Student: The target is a putative dioxygenase, with this sequence: MFSHVTVGVSDLARAGRFYDALLQPLGLRQRQTQPDGGPPSLCWVRAGTSLPRFFAYMPFNGRPPSPGNGAMVAFLAETSEQVDQAHAAGLAAGGSDEGAPGPRERYGPGYYGAYLRDPDGNKLHVVHRSGPAAAG

The starting minibinder is: GEAEDDAEFARFLAAFKKLSPKQQEAALKALAGYYADKRNKRWTRRLLRMMREILGMSDEEIRALLQ

Predicted starting complex, target first:
């Protein structure tokens, strides 16, 4: 479905520390990026894969990033423990809390999720889907 | 460098202290393995000490976690 998803950040080293902490419990690892004439970026993939990719980048036009109202990237977790770990590691690495890990009854049984923002205010979701929620 | 690494750890510790005990446990479990895999000896030693002192983990429990 997705080739990649990109969020804008204002400080690449800070974003790198945050997303490394957030994403490694989910089995995502930083992928080496090559200069391509675009803005500086960092990239994460699931270990052993090439796609899909998650990018944090300095906006191409040189202006500060602007989190979109209502935009949110949701990362899959393989277990509810990974949701807990990603959320807590993200908070410790400079994120802000937007909803503690827990069942999300609104979305039915088997939906366990957490919400946070990165240091630039990009809203993020981490979710484990089991039983009915894994099937949709 | 070492000074920047120390500053980063200080920022981590300040944020970590605001977490609940359950969140502190989750954060240490997530990050100890991460820094061990990166071969960052300074961060790894600091986090392992915190796991022993804050979480009360035995050496066997820590070894199992990092495997």
């Amino acid at each position: 479905m997705f080739s990649h998803v990109t969020v804008g950040v204002s400080d690449l080293a800070r974003a790198g520390r945050f997303y490394d902490a957030l994403l490694q419990p989910l089995g995502l690892r930083q992928r080496q990026t090559q200069p391509d004439g675009g803005p500086p970026s960092l990239c994460w993939v699931r270990a052993g894969t090439s796609l899909p990719r998650f990018f944090a980048y300095m906006p191409f036009n040189g202006r500060p990033p602007s989190p979109g109202n209502g935009a949110m990237v949701a990362f899959l977790a393989e277990t509810s423990e990974q949701v807990d770990q990603a959320h807590a590691a993200g908070l410790a690495a400079g994120g802000s809390d937007e909803g503690a890990p827990g069942p999300r009854e609104r979305y039915g049984p088997g939906y366990y999720g957490a919400y946070l923002r990165d240091p630039d205010g990009n809203k993020l979701h981490v979710v484990h889907r089991s039983g009915p929620a894994a099937a949709g | 460098g070492e000074a920047e690494d120390d500053a980063e750890f200080a920022r981590f510790l300040a944020a970590f202290k605001k977490l609940s005990p359950k969140q502190q446990e989750a954060a240490l479990k997530a990050l100890a393995g991460y820094y061990a895999d990166k071969r960052n000896k300074r961060w790894t030693r600091r986090l392992l000490r915190m796991m022993r002192e804050i979480l009360g983990m035995s050496d066997e429990e820590i070894r199992a976690l990092l495997q």

All structures and binding effects discussed here are predictions, and none come from measurements.

If we swap in A to S at position 3, A to V at 27, L to N at 31 and R to E at 63, does the binder hold on any differently?

Tutor: Yes, it is predicted to lose hold badly, with no reliable bound arrangement. In the starting design, our reference, binder A27 rests on target A88, and binder L31 on target A21 and A89. Polar asparagine may suit those alanines poorly, though no single mutation can be blamed.

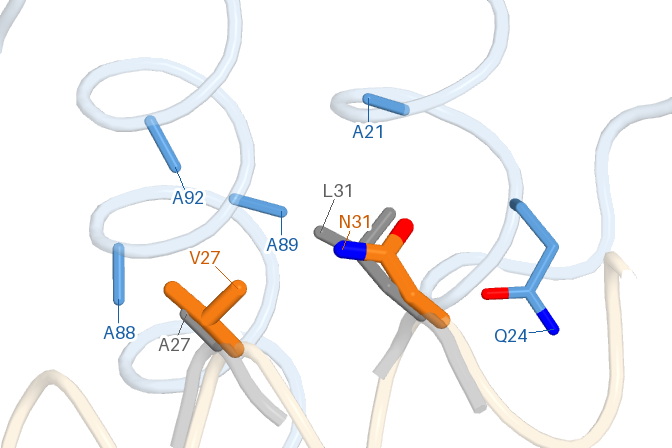
Binder A to V at position 27 and L to N at 31 near target A21, A88 and A89, with old side chains gray, new ones orange and target residues blue. Each close-up shows one of several predicted models, with close polar atoms joined by dashes; the text follows the consensus of the predictions, so the two can differ.

Student: Do F to W at position 12, A to N at 26 and A to N at 27 undermine what the reference does well?

Tutor: Yes, severely, in the prediction, and the candidate finds no convincing fit. Binder F12, A26 and A27 originally meet target A92, Q85 and A88, respectively. A larger ring and added amides may crowd that close packing.

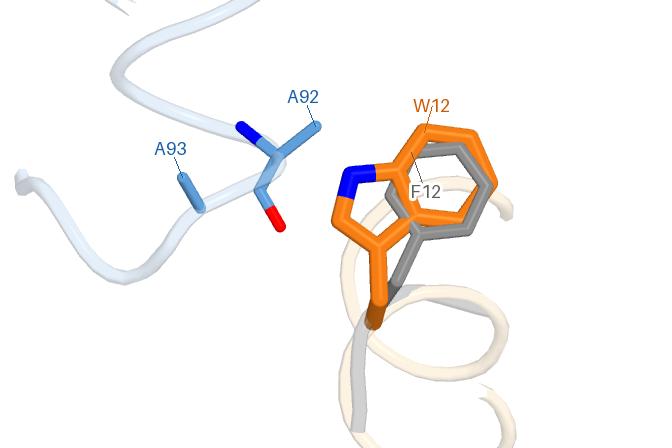
Binder F to W at position 12, overlaid on the reference pose, beside target A92 and A93.

Student: True or false: A to I at position 15 strengthens binding.

Tutor: False; predicted binding gets far weaker. Binder A15 sits against target A92, and this mutation alone leaves the binder's placement uncertain. Isoleucine branches right beside the backbone, which may be awkward here.

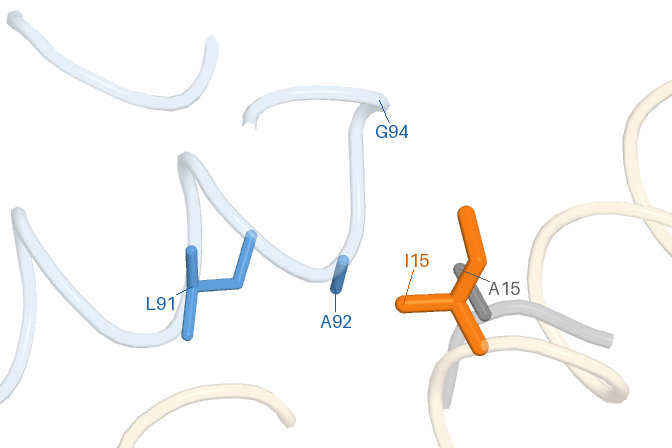
Binder A to I at position 15 near target L91, A92 and G94.

Student: Sort this candidate as stronger, weaker or unchanged: L to G at position 19, Q to F at 23, A to L at 26 and L to T at 31.

Tutor: Much weaker, as modelled, with no dependable pose. Shrinking the binder's loop residue L19 and helical L31 probably sacrifices their nonpolar packing on target L91, A21 and A89, but the effects cannot be separated.

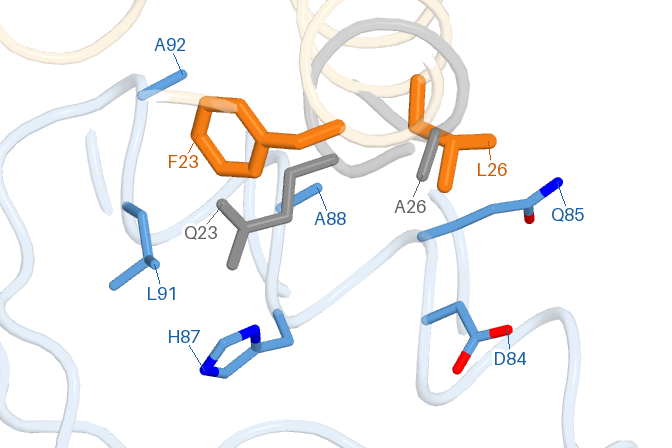
Binder Q to F at position 23 and A to L at 26 near target Q85, H87 and A88.

Student: Is E to L at position 8, with R to Q at 11, Q to R at 23 and Y to T at 34, an improvement?

Tutor: No, it's a large predicted step backward, and no clear complex emerges. Leucine cannot replace binder E8's salt bridge to target R17, and threonine is probably too short to reproduce binder Y34's hydrogen bond to target D20.

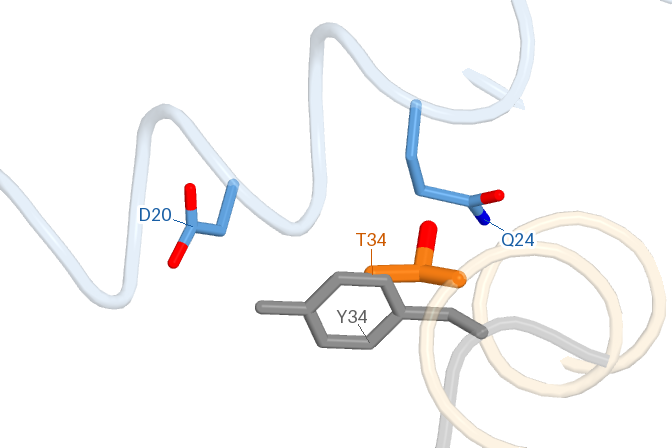
Binder Y to T at position 34, overlaid on the reference pose, beside target D20 and Q24.

Student: Do F to W at position 12, A to R at 27, L to N at 31 and K to Q at 38 leave affinity intact?

Tutor: No, computed affinity drops sharply, and the binder cannot be placed reliably. Arginine and asparagine would bring charge and polarity against target A88, A21 and A89, whose methyl groups offer nothing to compensate for lost water.

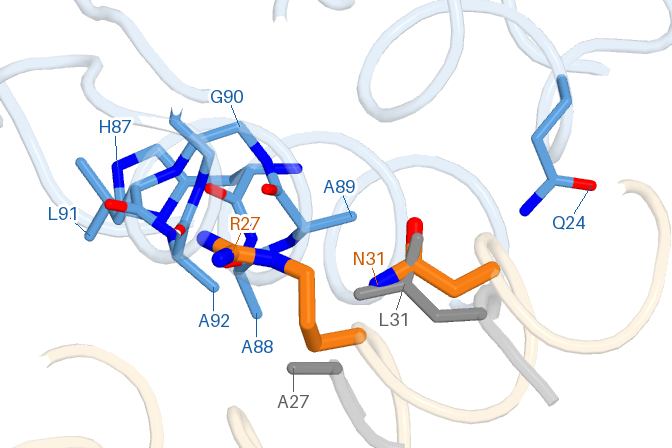
Binder L to N at position 31 and A to R at 27, overlaid on the reference pose, near target A88 and A89.

Student: If we swap in just F to Y at position 12, does the binder hold on differently?

Tutor: Yes, it is expected to lose hold. Either ring lies on target A92, but the backbone hydrogen bond from binder A30 to target Q24 disappears. The added hydroxyl may be unwelcome in this nonpolar spot and shift the fit.

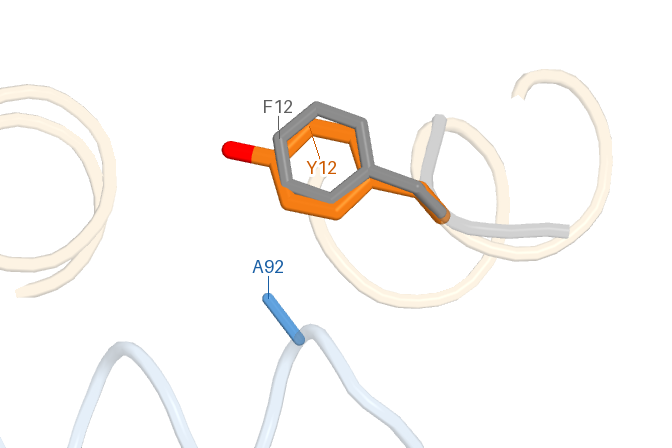
Binder F to Y at position 12 beside target A92.

Student: Do L to E at position 13, A to S at 15, E to A at 25 and K to Q at 38 undermine the reference?

Tutor: No, predicted binding keeps pace, and the reference stays. Small serine preserves alanine's contact with target A92, while the other positions make no lasting target contact before or after.

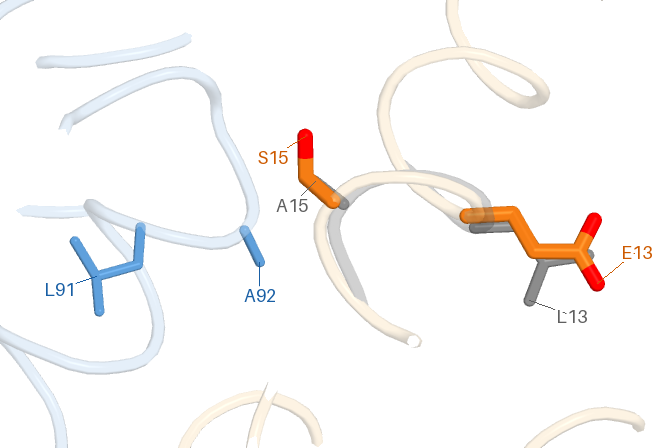
Binder A to S at position 15 and L to E at 13, with target L91 and A92.

Student: True or false: E to W at position 8, F to I at 12 and A to I at 15 strengthen binding.

Tutor: False; modelled binding gets far weaker, without a settled pose. The candidate gives up the salt bridge to target R17 and the ring against target A92, and includes the isoleucine at binder position 15 that is damaging alone.

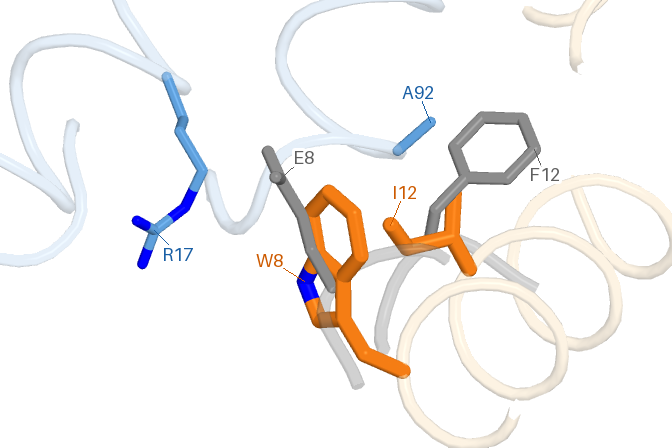
Binder E to W at position 8 and F to I at 12, overlaid on the reference pose, near target R17 and A92.

Student: Which bin takes A to N at position 15: stronger, weaker or no change?

Tutor: Stronger binder, by prediction, so this becomes the reference. Asparagine keeps the packing on target A92 and adds a hydrogen bond to its backbone. That apparently outweighs losing the backbone bond between binder A30 and target Q24. Even an alanine offers a polar partner through its main chain.

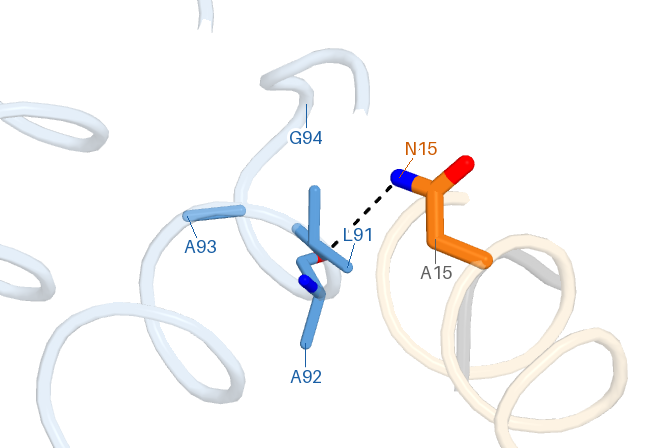
Binder A to N at position 15 near target A92, A93 and G94.

Student: Is E to W at position 8, with F to M at 12 and Q to F at 23, an improvement over this reference?

Tutor: No, it's a long step backward in predicted binding. Binder F23 packs against target H87, L91 and P101, where glutamine only grazes the surface, and salt bridges form from binder D5 and D37 to target R17 and R29. Binder M12 still meets target A92. However, binder E8's salt bridge goes, and binder L31 leaves target A21 and A89. The new contacts seemingly cannot repay those losses.

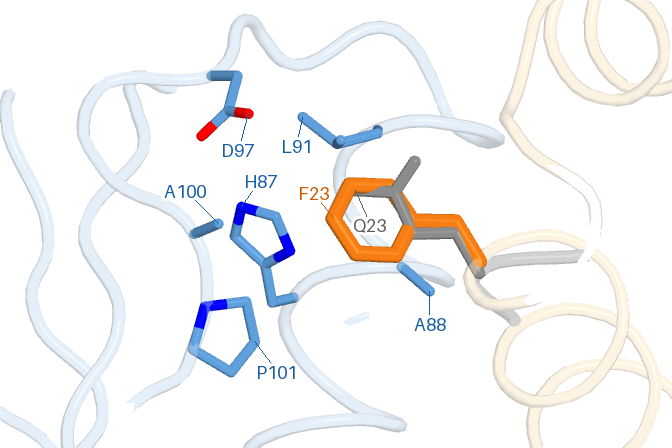
Binder Q to F at position 23 near target H87, L91 and P101.

Student: Do L to P at position 19, A to E at 27, A to R at 30 and Y to F at 34 leave affinity intact?

Tutor: No, expected affinity falls steeply, leaving no trustworthy pose. Long charged side chains replace alanines facing target A88 and Q85, the leucine on target L91 goes, and phenylalanine lacks the hydroxyl for target D20. Any of these could contribute.

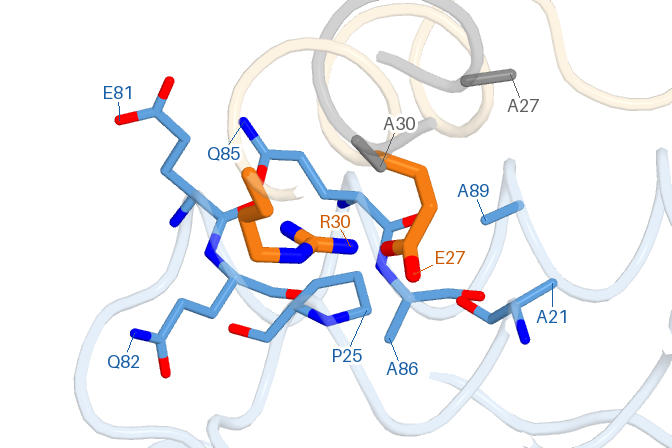
Binder A to R at position 30 and A to E at 27, overlaid on the reference pose, near target P25, Q85 and A89.

Student: With F to Y at position 12, L to W at 31 and Y to K at 34, does the hold change?

Tutor: Yes, the modelled hold is far weaker. Binder Y12 stays on target A92, but binder W31 loses steady contact, perhaps through excess bulk, and binder K34 only brushes target Q24. Binder E8's salt bridge also breaks, and a new one from binder K29 to target E81 brings no rescue.

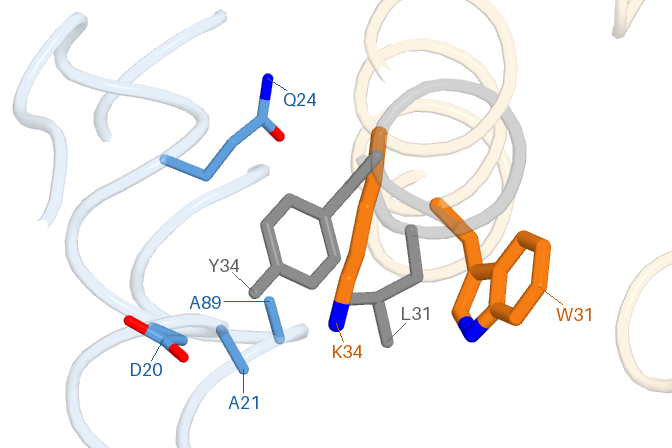
Binder Y to K at position 34 and L to W at 31 near target D20, A21, Q24 and A89.

Student: Do K to S at position 22, K to Q at 29 and Y to K at 34 undermine the reference?

Tutor: Yes, predicted binding suffers greatly, and the docking is unresolved. The original lysines only skim target D84 and Q85, so losing tyrosine's contacts with target D20 and Q24 is the likelier cause.

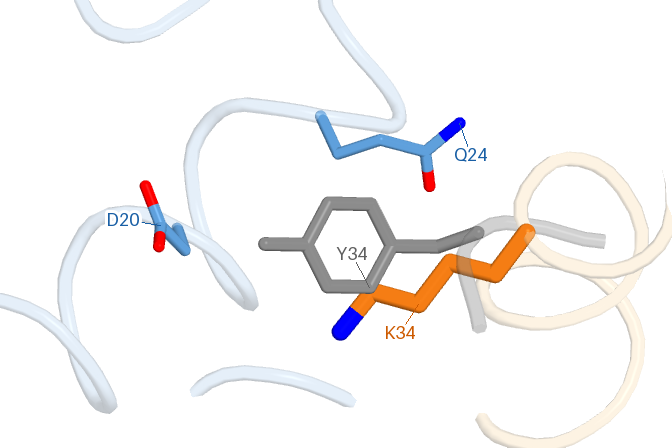
Binder Y to K at position 34 beside target D20 and Q24.

Student: True or false: R to E at position 11, A to L at 26, A to T at 30 and L to F at 31 strengthen binding.

Tutor: True, computed binding improves, and all four enter the reference. Binder F31 keeps target A21 and A89 and also covers A92 and A93. Binder T30 trades target Q85 for P25 and A89, while binder L26 picks up target A88, which binder A27 releases. Replacing binder R11 removes a positive charge near target R17. Fuller packing and less repulsion plausibly share the credit.

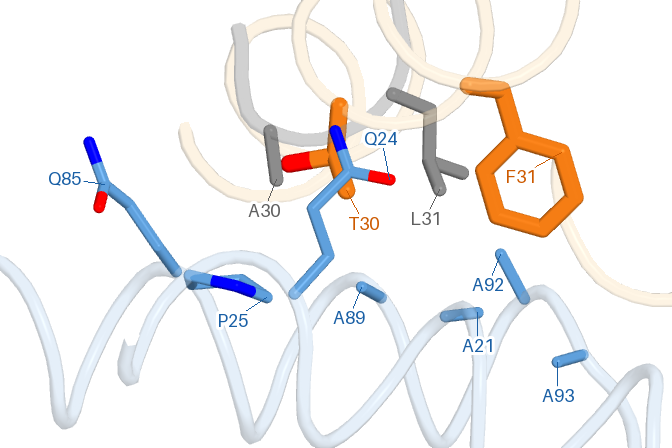
Binder L to F at position 31 and A to T at 30 near target A21, P25, A89, A92 and A93.

Student: Sort N to R at position 15, L to A at 26 and R to E at 45: stronger, weaker or no change?

Tutor: Weaker binder, as predicted. Binder R15 retains the hydrogen bond to target A92 and reaches A93 and G94, but binder A26 loses target D84 and A88, keeping only Q85. Binder position 45 makes no steady contact either way. The lost packing may be responsible, though that mutation is not isolated.

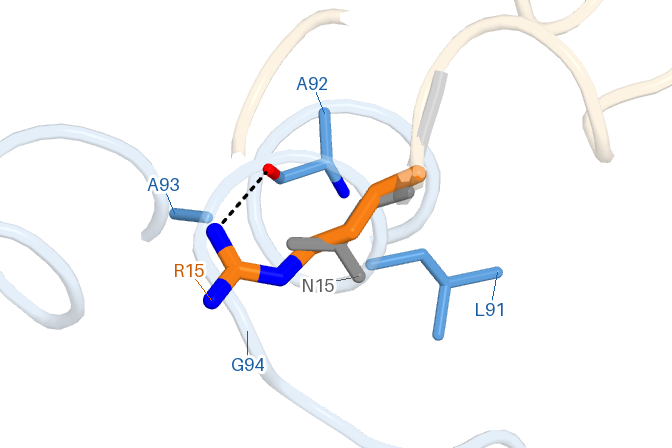
Binder N to R at position 15 near target A92, A93 and G94.

Student: Is E to T at position 25, with Y to L at 34 and K to P at 41, an improvement?

Tutor: Yes, a predicted improvement, and the new reference. Binder L34 gives up tyrosine's hydrogen bond but still lies against target D20 and Q24, adding A21. Binder K38 now forms a salt bridge with target D20, perhaps replacing the lost polar partner. Binder positions 25 and 41 remain without steady contacts, although indirect effects are possible.

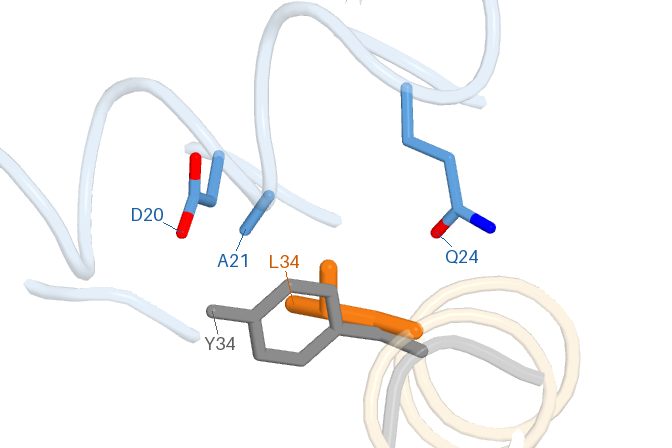
Binder Y to L at position 34 near target D20, A21 and Q24.

Student: Which design is best overall?

Tutor: This latest reference, which is predicted to bind far better than the start: GEAEDDAEFAEFLANFKKLSPKQQTLALKTFAGLYADKRNPRWTRRLLRMMREILGMSDEEIRALLQ

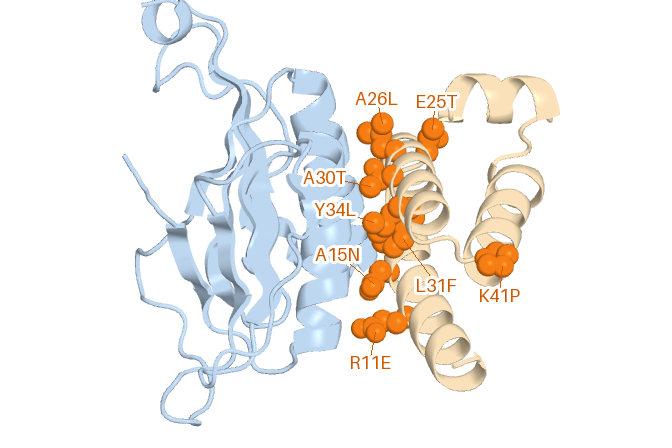
The final complex, with the target pale blue, the binder pale orange and side chains that differ from the start as orange spheres.

Student: What does this target want from a binder?

Tutor: The predictions favor close, largely nonpolar coverage of its alanine-rich helices. On the binder, that means phenylalanine at 12 and 31, leucine at 19, 26 and 34, and compact threonine at 30. Around these, they favor matched polar partners: binder N15 for the backbone of target A92, and binder E8, K22 and K38 for target R17, D84 and D20, respectively.

The clearest things to avoid on the binder are isoleucine at 15 and tyrosine at 12. With less certainty, because the mutations come in groups, the predictions also disfavor larger residues at 27, polar residues or tryptophan at 31, lysine or threonine at 34, and losing the acidic side chain at 8.